# Side-chain replacements in an antibody Fv against a Nocardia DUF3846 protein

The target was a DUF3846 domain-containing protein from Nocardia: MRVVLIKPDEAPQTVEISGSMEDILRLLDCDYAETVTLTPATLLLHSDSAKRESRAENVGATVFFQYAGARFEDHIAGNAVIVGVDDEGEFAEPDLNTLMSAVEAYEKNKDR

The starting Fv, numbered sequentially along each chain, was: VH: EVQLVESGGGLVQPGGSLRLSCAASGFTFYNKYMSWVRQAPGKGLEWVSVINMFGRIFYADSVKGRFTISRHNSKNTLYLQMNSLRAEDTAVYYCARESFGKDVWGQGTTVTVSS VL: DIVMTQSPSFLSASVGDRVTITCRASQGIGNSLAWYQQKPGKAPKLLIYAISYLASGVPSRFSGSGSGTEFTLTISSLQPEDFATYYCQQDSESSPWTFGQGTKLEIK

The two are predicted to dock like this:
Amino acid sequence: MRVVLIKPDEAPQTVEISGSMEDILRLLDCDYAETVTLTPATLLLHSDSAKRESRAENVGATVFFQYAGARFEDHIAGNAVIVGVDDEGEFAEPDLNTLMSAVEAYEKNKDR
Amino acid sequence: EVQLVESGGGLVQPGGSLRLSCAASGFTFYNKYMSWVRQAPGKGLEWVSVINMFGRIFYADSVKGRFTISRHNSKNTLYLQMNSLRAEDTAVYYCARESFGKDVWGQGTTVTVSS
Amino acid sequence: DIVMTQSPSFLSASVGDRVTITCRASQGIGNSLAWYQQKPGKAPKLLIYAISYLASGVPSRFSGSGSGTEFTLTISSLQPEDFATYYCQQDSESSPWTFGQGTKLEIK
């Protein structure tokens, strides 16, 4: 299963995982994660402790966080993962074309 | 096919204990958000406790230190251990699963705390 | 804890009316906002998750909107079966989940 890993100050990268929660937590380098719904079939996952641990701000992931309705001053810290979710609520490969089209439209219109 | 069935409610005196059970079927149990929600007579909904899909646990302030949520994956059962019960804990207790636009609720089990 | 405040607490409307219920969070919650419907004697039912997405099987007359701390549930054309109490709920994974106090919708 291919997912997207976003590290602070790095371009998003595709990585191969088994689809297990353990693999997700390893990519995030955390014990617990938070989920943010990006679309009905796509999640942004990030560490629930990264801000308390003073991990670096993740500007790239914060774009998706803002698209999802976060306040302008809020941000993602540390690593983030974009993963799909199927009709049964299990992890799946994300539909990146649909997601990126929606985010690009949001970015163009938010300053109007 | 997805079902949640609560049990273990009843009448108990203040200071007593009860253990609620929620039997789950029809889904992969261990990796789901599972919660207990209660509703006192004539009142609104109150989230009591949640265990998220990553295993992190939260409690409402009103029950913290007295209630313990847990799950037993081989039995597909969620538990709520309720200790030091008070009259204000009187409510219908629901077990709930949330899964990205697909929720399932049990029928509820009634807990009455009175002398 | 994050406090969720609904308005109005009580609403009376006729079949066919457009109905709006507002929910305010005491702090930013991202898109971790759901709406529930509860009929007397029944368990709650999820209507909307992540601010604006319809739950499975929910009619399209229901919609959600908002961002930051202010959110709205809208019923575009009220039906007799929509007589219920409505709750907003924040489900941020970094805090205890909390419900609004509820809005009772009565049909004239």

All structures and binding outcomes described here came from computation, and none was measured.

## CDR2 of both chains and VH CDR3

The first mutant combined VH R56K and VL Y53F, each in its chain's CDR2, and was predicted to bind more tightly than the starting Fv. Like the arginine, VH K56 lay against target Y32 and formed a salt bridge with target D48, near the like-charged R52; it also packed against D48. VL F53 gave up the tyrosine's hydrogen bond to the target L38 backbone but covered T37, L38, T39 and P40, suggesting that the ring mattered more than its hydroxyl. Neither replacement could be credited alone, and both passed into the incumbent, the best design so far.

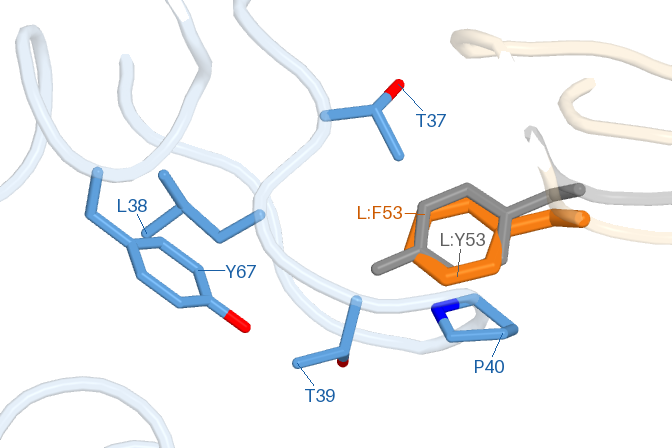
VL Y53F beside target T37, L38, T39 and P40, with the old side chain gray, the new one orange and target residues blue. Throughout, dashed lines are the polar contacts of just the one model drawn; the description keeps to bonds found in a majority of the models.

VH K56I was strongly disfavored by the calculation relative to the incumbent. The mutant could not be placed reliably on the target. Isoleucine cannot reproduce the lysine's salt bridge with target D48, so the loss of positive charge was a plausible cause.

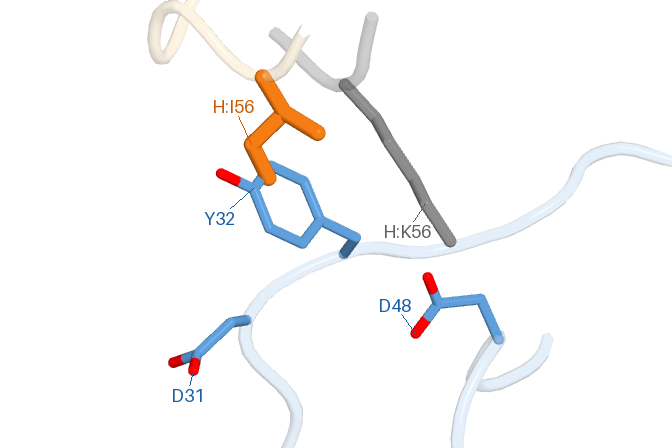
VH K56I laid onto the earlier design's pose, near target D31, Y32 and D48.

In CDR3, VH F100Y was predicted to weaken binding and was not kept. Both rings rested on target L43 and V85, so the contacts did not explain the difference, although the added hydroxyl found no hydrogen-bonding partner on the target.

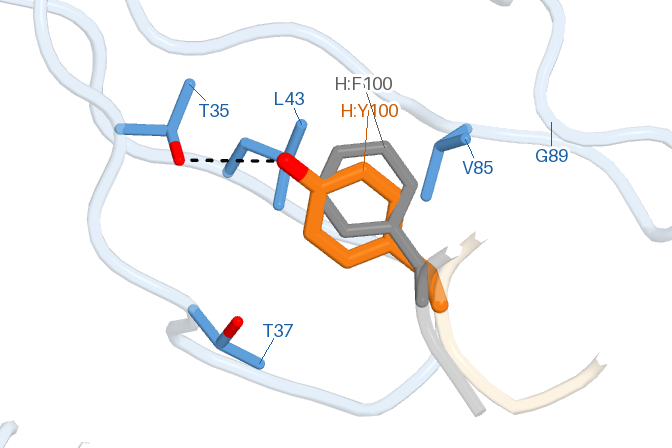
VH F100Y with target T35, T37, L43 and V85.

## VL CDR1 and the VH loops facing target E88 to F91

The CDR1 mutant VL G30A outperformed the incumbent in silico and took its place. Glycine had only grazed target A68, G69 and A70, whereas alanine settled against G69. The methyl group probably filled a small gap, and may also have made the binder's loop less flexible.

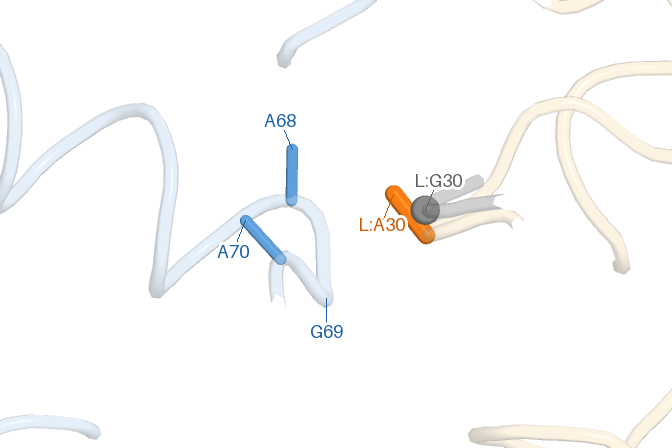
VL G30A next to target A68, G69 and A70.

Pairing VH K32R in CDR1 with VH F54L in CDR2 gave a mutant expected to be a much weaker binder. The salt bridge from VH K32 to target E90 gave way to an arginine hydrogen bond with the G89 backbone. VH F54 had occupied a hydrophobic patch formed by target M21, I24, L25, A33 and F91, but leucine reached only E22 and L25.

The Fv also shifted. Hydrogen bonds from VH N31, Y33 and N52 to target E90, T35 and A33, respectively, disappeared, and new ones from VH T28 to target E90 and VH N31 to target G19 evidently did not compensate. Either replacement could have driven this rearrangement, and both were dropped.

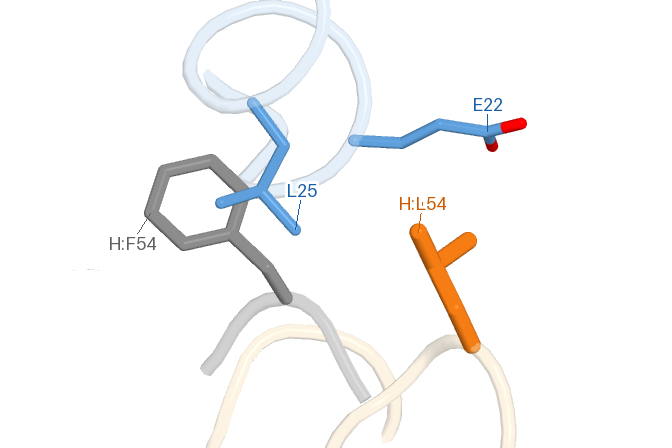
VH F54L near target E22 and L25, with the old binder laid onto the new pose.

A mutant carrying VH S99L in CDR3 and VL S32Y in CDR1 underperformed badly in silico. VH S99 had hydrogen-bonded to the backbone of target E88 and G89, while VL S32 had made no persistent contact. No dependable complex emerged with the larger residues. Lost hydrogen bonds or crowding at either site might have been responsible.

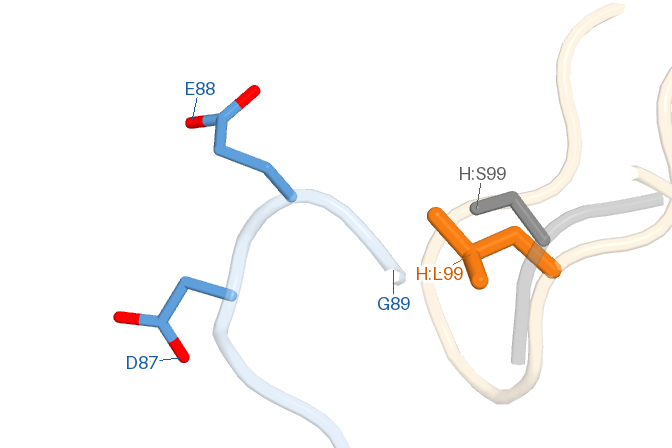
VH S99L with target D87, E88 and G89.

VL G28N in CDR1, together with the framework replacement VL Y49H, was predicted to weaken binding greatly. Asparagine leaned on target R71, which glycine had scarcely reached, while histidine lost the tyrosine's light contact with target T37 and P40. These modest changes did not account for so large an effect or show which replacement caused it.

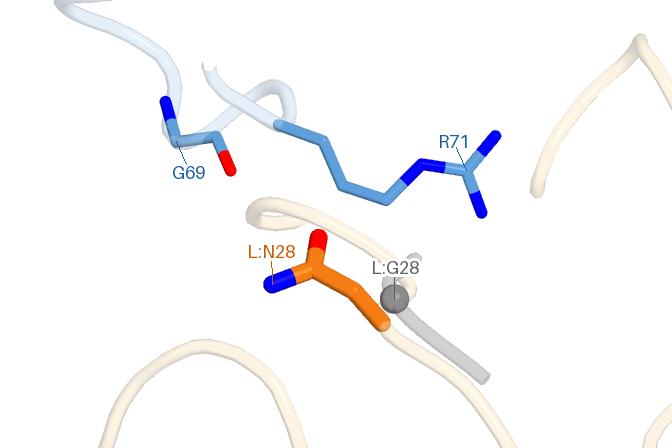
VL G28N near target G69 and R71.

The calculation also heavily disfavored VH M53K in CDR2 combined with VH K102L in CDR3. In the incumbent, the methionine lay against target F91 and the lysine formed a salt bridge with target E88. The mutant's binding mode was uncertain, but it brought a charge to a hydrophobic contact and removed one from an acidic loop's vicinity, either of which could have been costly.

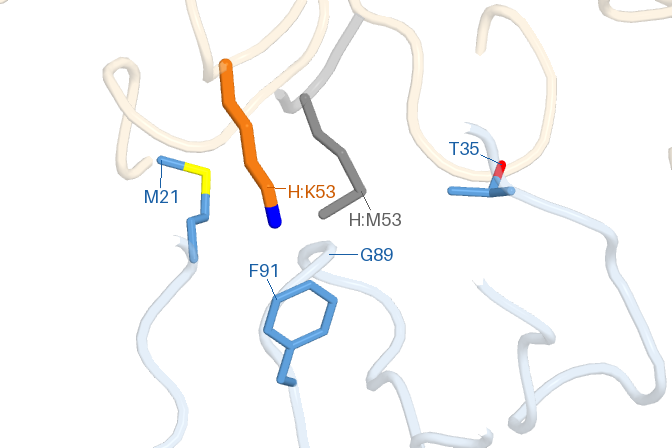
VH M53K laid onto the earlier design's pose, among target M21, T35, G89 and F91.

## The surface around target T37

The framework mutant VL Y49M was predicted to bind far more weakly than the incumbent. Methionine packed against target P40 but lacked the tyrosine's glancing contact with T37, and VL F53 lost its own contact with that threonine. VL Y49 may therefore have helped to position the neighboring ring, a role that would also fit the earlier histidine mutant.

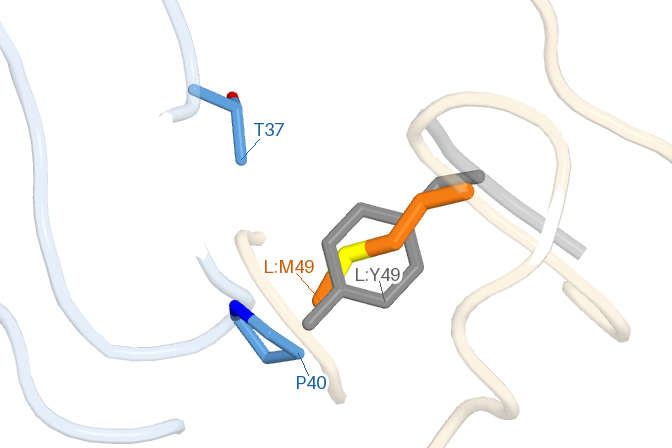
VL Y49M beside target T37 and P40.

VH F100R in CDR3 left predicted binding essentially unchanged, and the incumbent stood. Arginine preserved the packing against target L43 and V85 and added a hydrogen bond to T37, while VH K102 gained contact with target D87. Its aliphatic stem apparently substituted for the ring, with the new interactions perhaps offset by the cost of partly burying a charge.

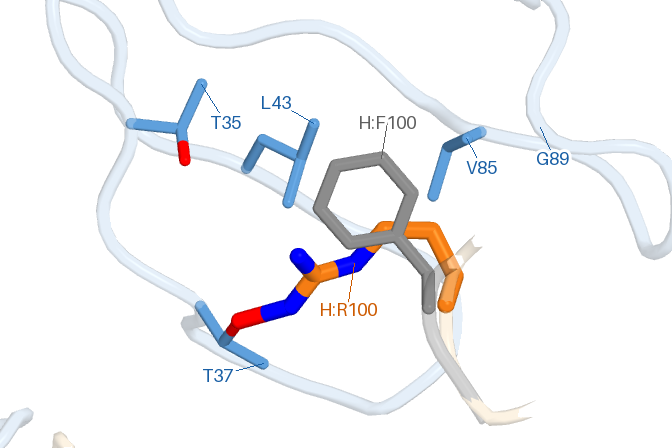
VH F100R among target T35, T37, L43 and V85.

With VL N31E in CDR1, the Fv was expected to be a much weaker binder. The asparagine had hydrogen-bonded to the target T37 backbone and nestled against A68, with which it also shared a main-chain hydrogen bond. The mutant gave no trustworthy pose. Glutamate is longer, charged and unable to donate a side-chain hydrogen bond, so it probably fitted this arrangement poorly.

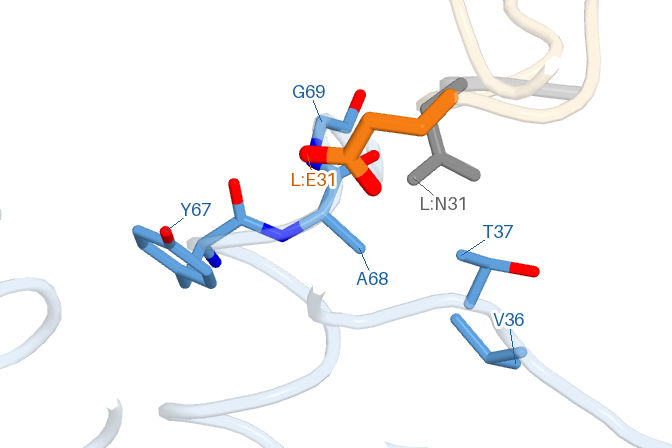
VL N31E laid onto the earlier design's pose, near target V36, T37, Y67 and A68.

## Target T35 and its neighbors

VH F54W in CDR2 was predicted to strengthen binding and became part of the incumbent. Tryptophan retained the phenylalanine's contacts with target M21, I24, L25, A33 and F91, extended to Y32 and L45, and hydrogen-bonded to T35. VH F100 and VL E93 also gained packing against target T35, although VH N52 lost a hydrogen bond to the target A33 backbone and VH K56 lost a salt bridge with target E34. The indole seemed to suit this patch by offering both a broader hydrophobic face and a hydrogen-bond donor, neither of which the earlier leucine could supply.

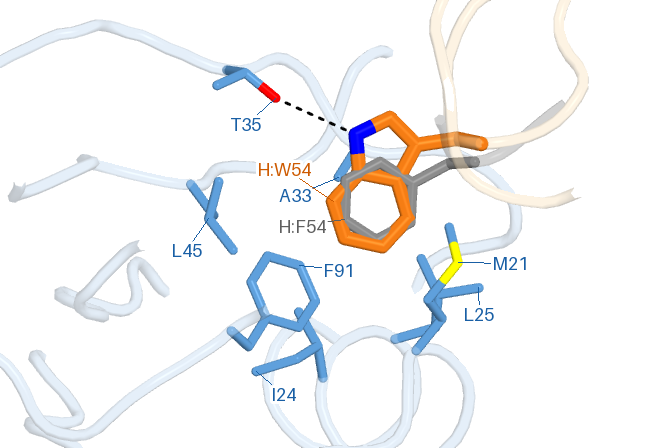
VH F54W among target M21, I24, L25, A33, T35, L45 and F91.

VH F100Y, tried again in this background, performed about as well as the incumbent in silico and was not adopted. Tyrosine kept the contacts with target L43 and V85 but not the one with T35. The contacts did not reveal why its earlier penalty had faded; in neither background did the hydroxyl bring a predicted benefit.

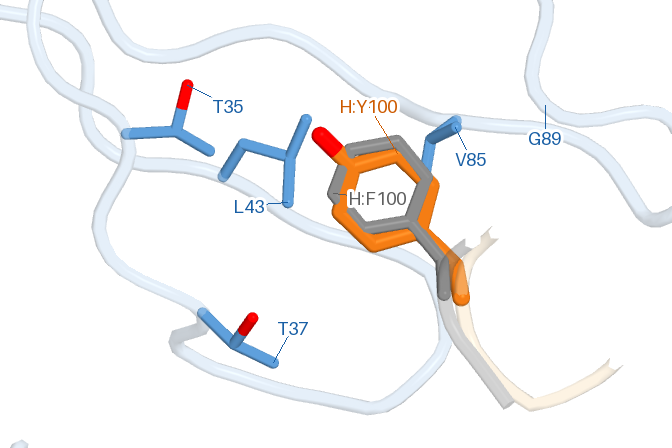
VH F100Y shown against target T35, T37, L43 and V85.

In CDR3, VL E93H was sharply disfavored by the calculation. Like glutamate, histidine lay against target E34 and T35 and hydrogen-bonded to the T35 backbone. VH K102 even gained contact with target D87, and VL N31 a hydrogen bond to the target A68 backbone. The contacts left this outcome unexplained, showing that preserved interactions did not guarantee preserved predicted affinity.

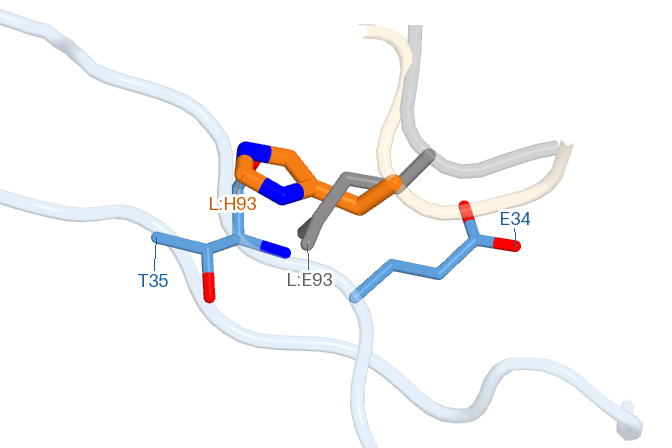
VL E93H beside target E34 and T35.

## The target loops at E88 and R71

The CDR3 mutant VH S99D was predicted to bind much more weakly. In this incumbent the serine only brushed target E88 and G89, and no reliable pose was found with aspartate. Repulsion from target E88 was plausible, though the earlier leucine-containing mutant left open that the site simply had little room for anything beyond serine.

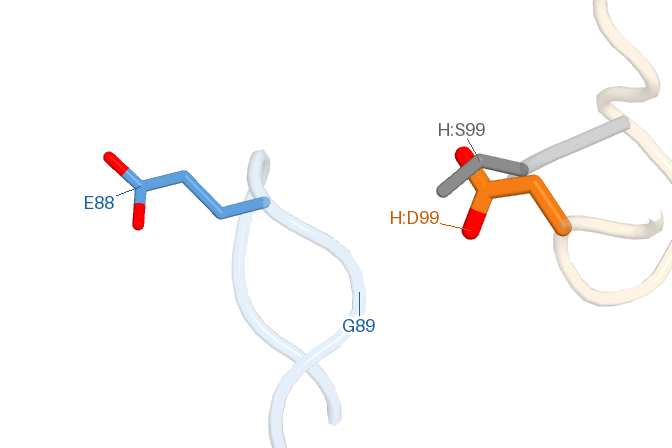
VH S99D next to target E88 and G89.

VL G28Q in CDR1 made no appreciable difference to predicted binding, so glycine stayed. Glutamine rested against target R71 as asparagine had, an added contact of little apparent value. This tolerance hinted that VL Y49H had been the costlier partner of VL G28N, although neither was tested alone.

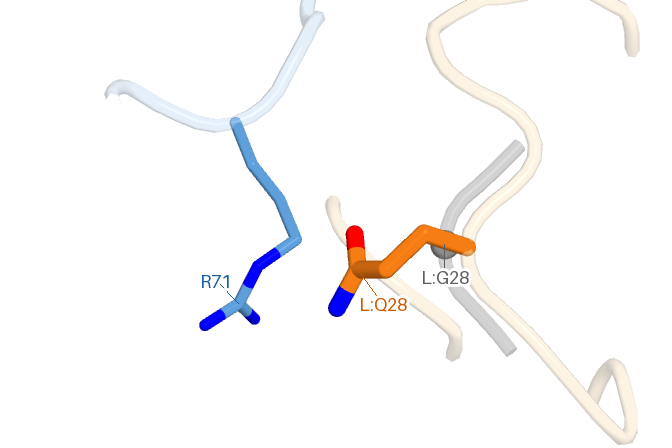
VL G28Q beside target R71.

## The interface as a whole

The best design overall carried VH F54W, VH R56K, VL G30A and VL Y53F. It was expected to be a far stronger binder than the starting Fv, and its interface was modelled with confidence.

Its sequence was: VH: EVQLVESGGGLVQPGGSLRLSCAASGFTFYNKYMSWVRQAPGKGLEWVSVINMWGKIFYADSVKGRFTISRHNSKNTLYLQMNSLRAEDTAVYYCARESFGKDVWGQGTTVTVSS VL: DIVMTQSPSFLSASVGDRVTITCRASQGIANSLAWYQQKPGKAPKLLIYAISFLASGVPSRFSGSGSGTEFTLTISSLQPEDFATYYCQQDSESSPWTFGQGTKLEIK

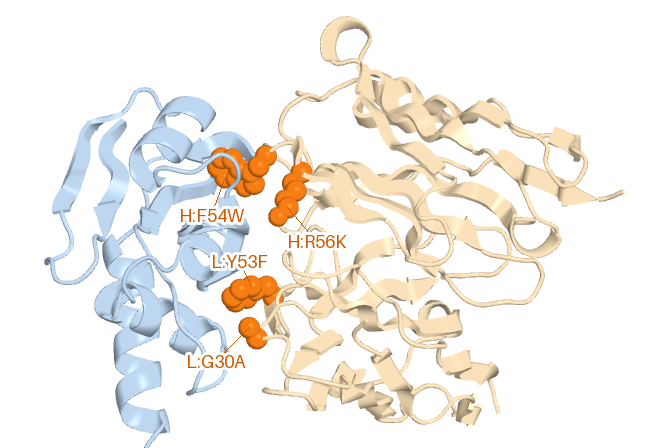
The whole final complex, with the target pale blue, the binder pale orange and side chains that differ from the start as orange spheres.

The predictions favored a large aromatic residue at VH 54, best of those tried a tryptophan, spanning the target's hydrophobic patch around M21, L25 and F91 and hydrogen-bonding to T35, with VH M53 alongside. They favored a positive charge at VH 56 facing target D48, alanine at VL 30 against target G69, and asparagine at VL 31 against the backbone of target T37 and A68. The preferred design also kept an aromatic ring at VL 53 over target T37 to P40, VH Y33 bonded to target T35, and lysines at VH 32 and VH 102 near target E90 and D87, although these were not tested in isolation. VH 100 appeared to need a side chain covering target L43 and V85, where neither tyrosine nor arginine improved on phenylalanine.

The calculations argued against isoleucine at VH 56, acidic residues at VH 99 or VL 31, and histidine in place of VL E93. They also favored keeping VL Y49, a framework residue whose slight contact with the target understated its predicted importance.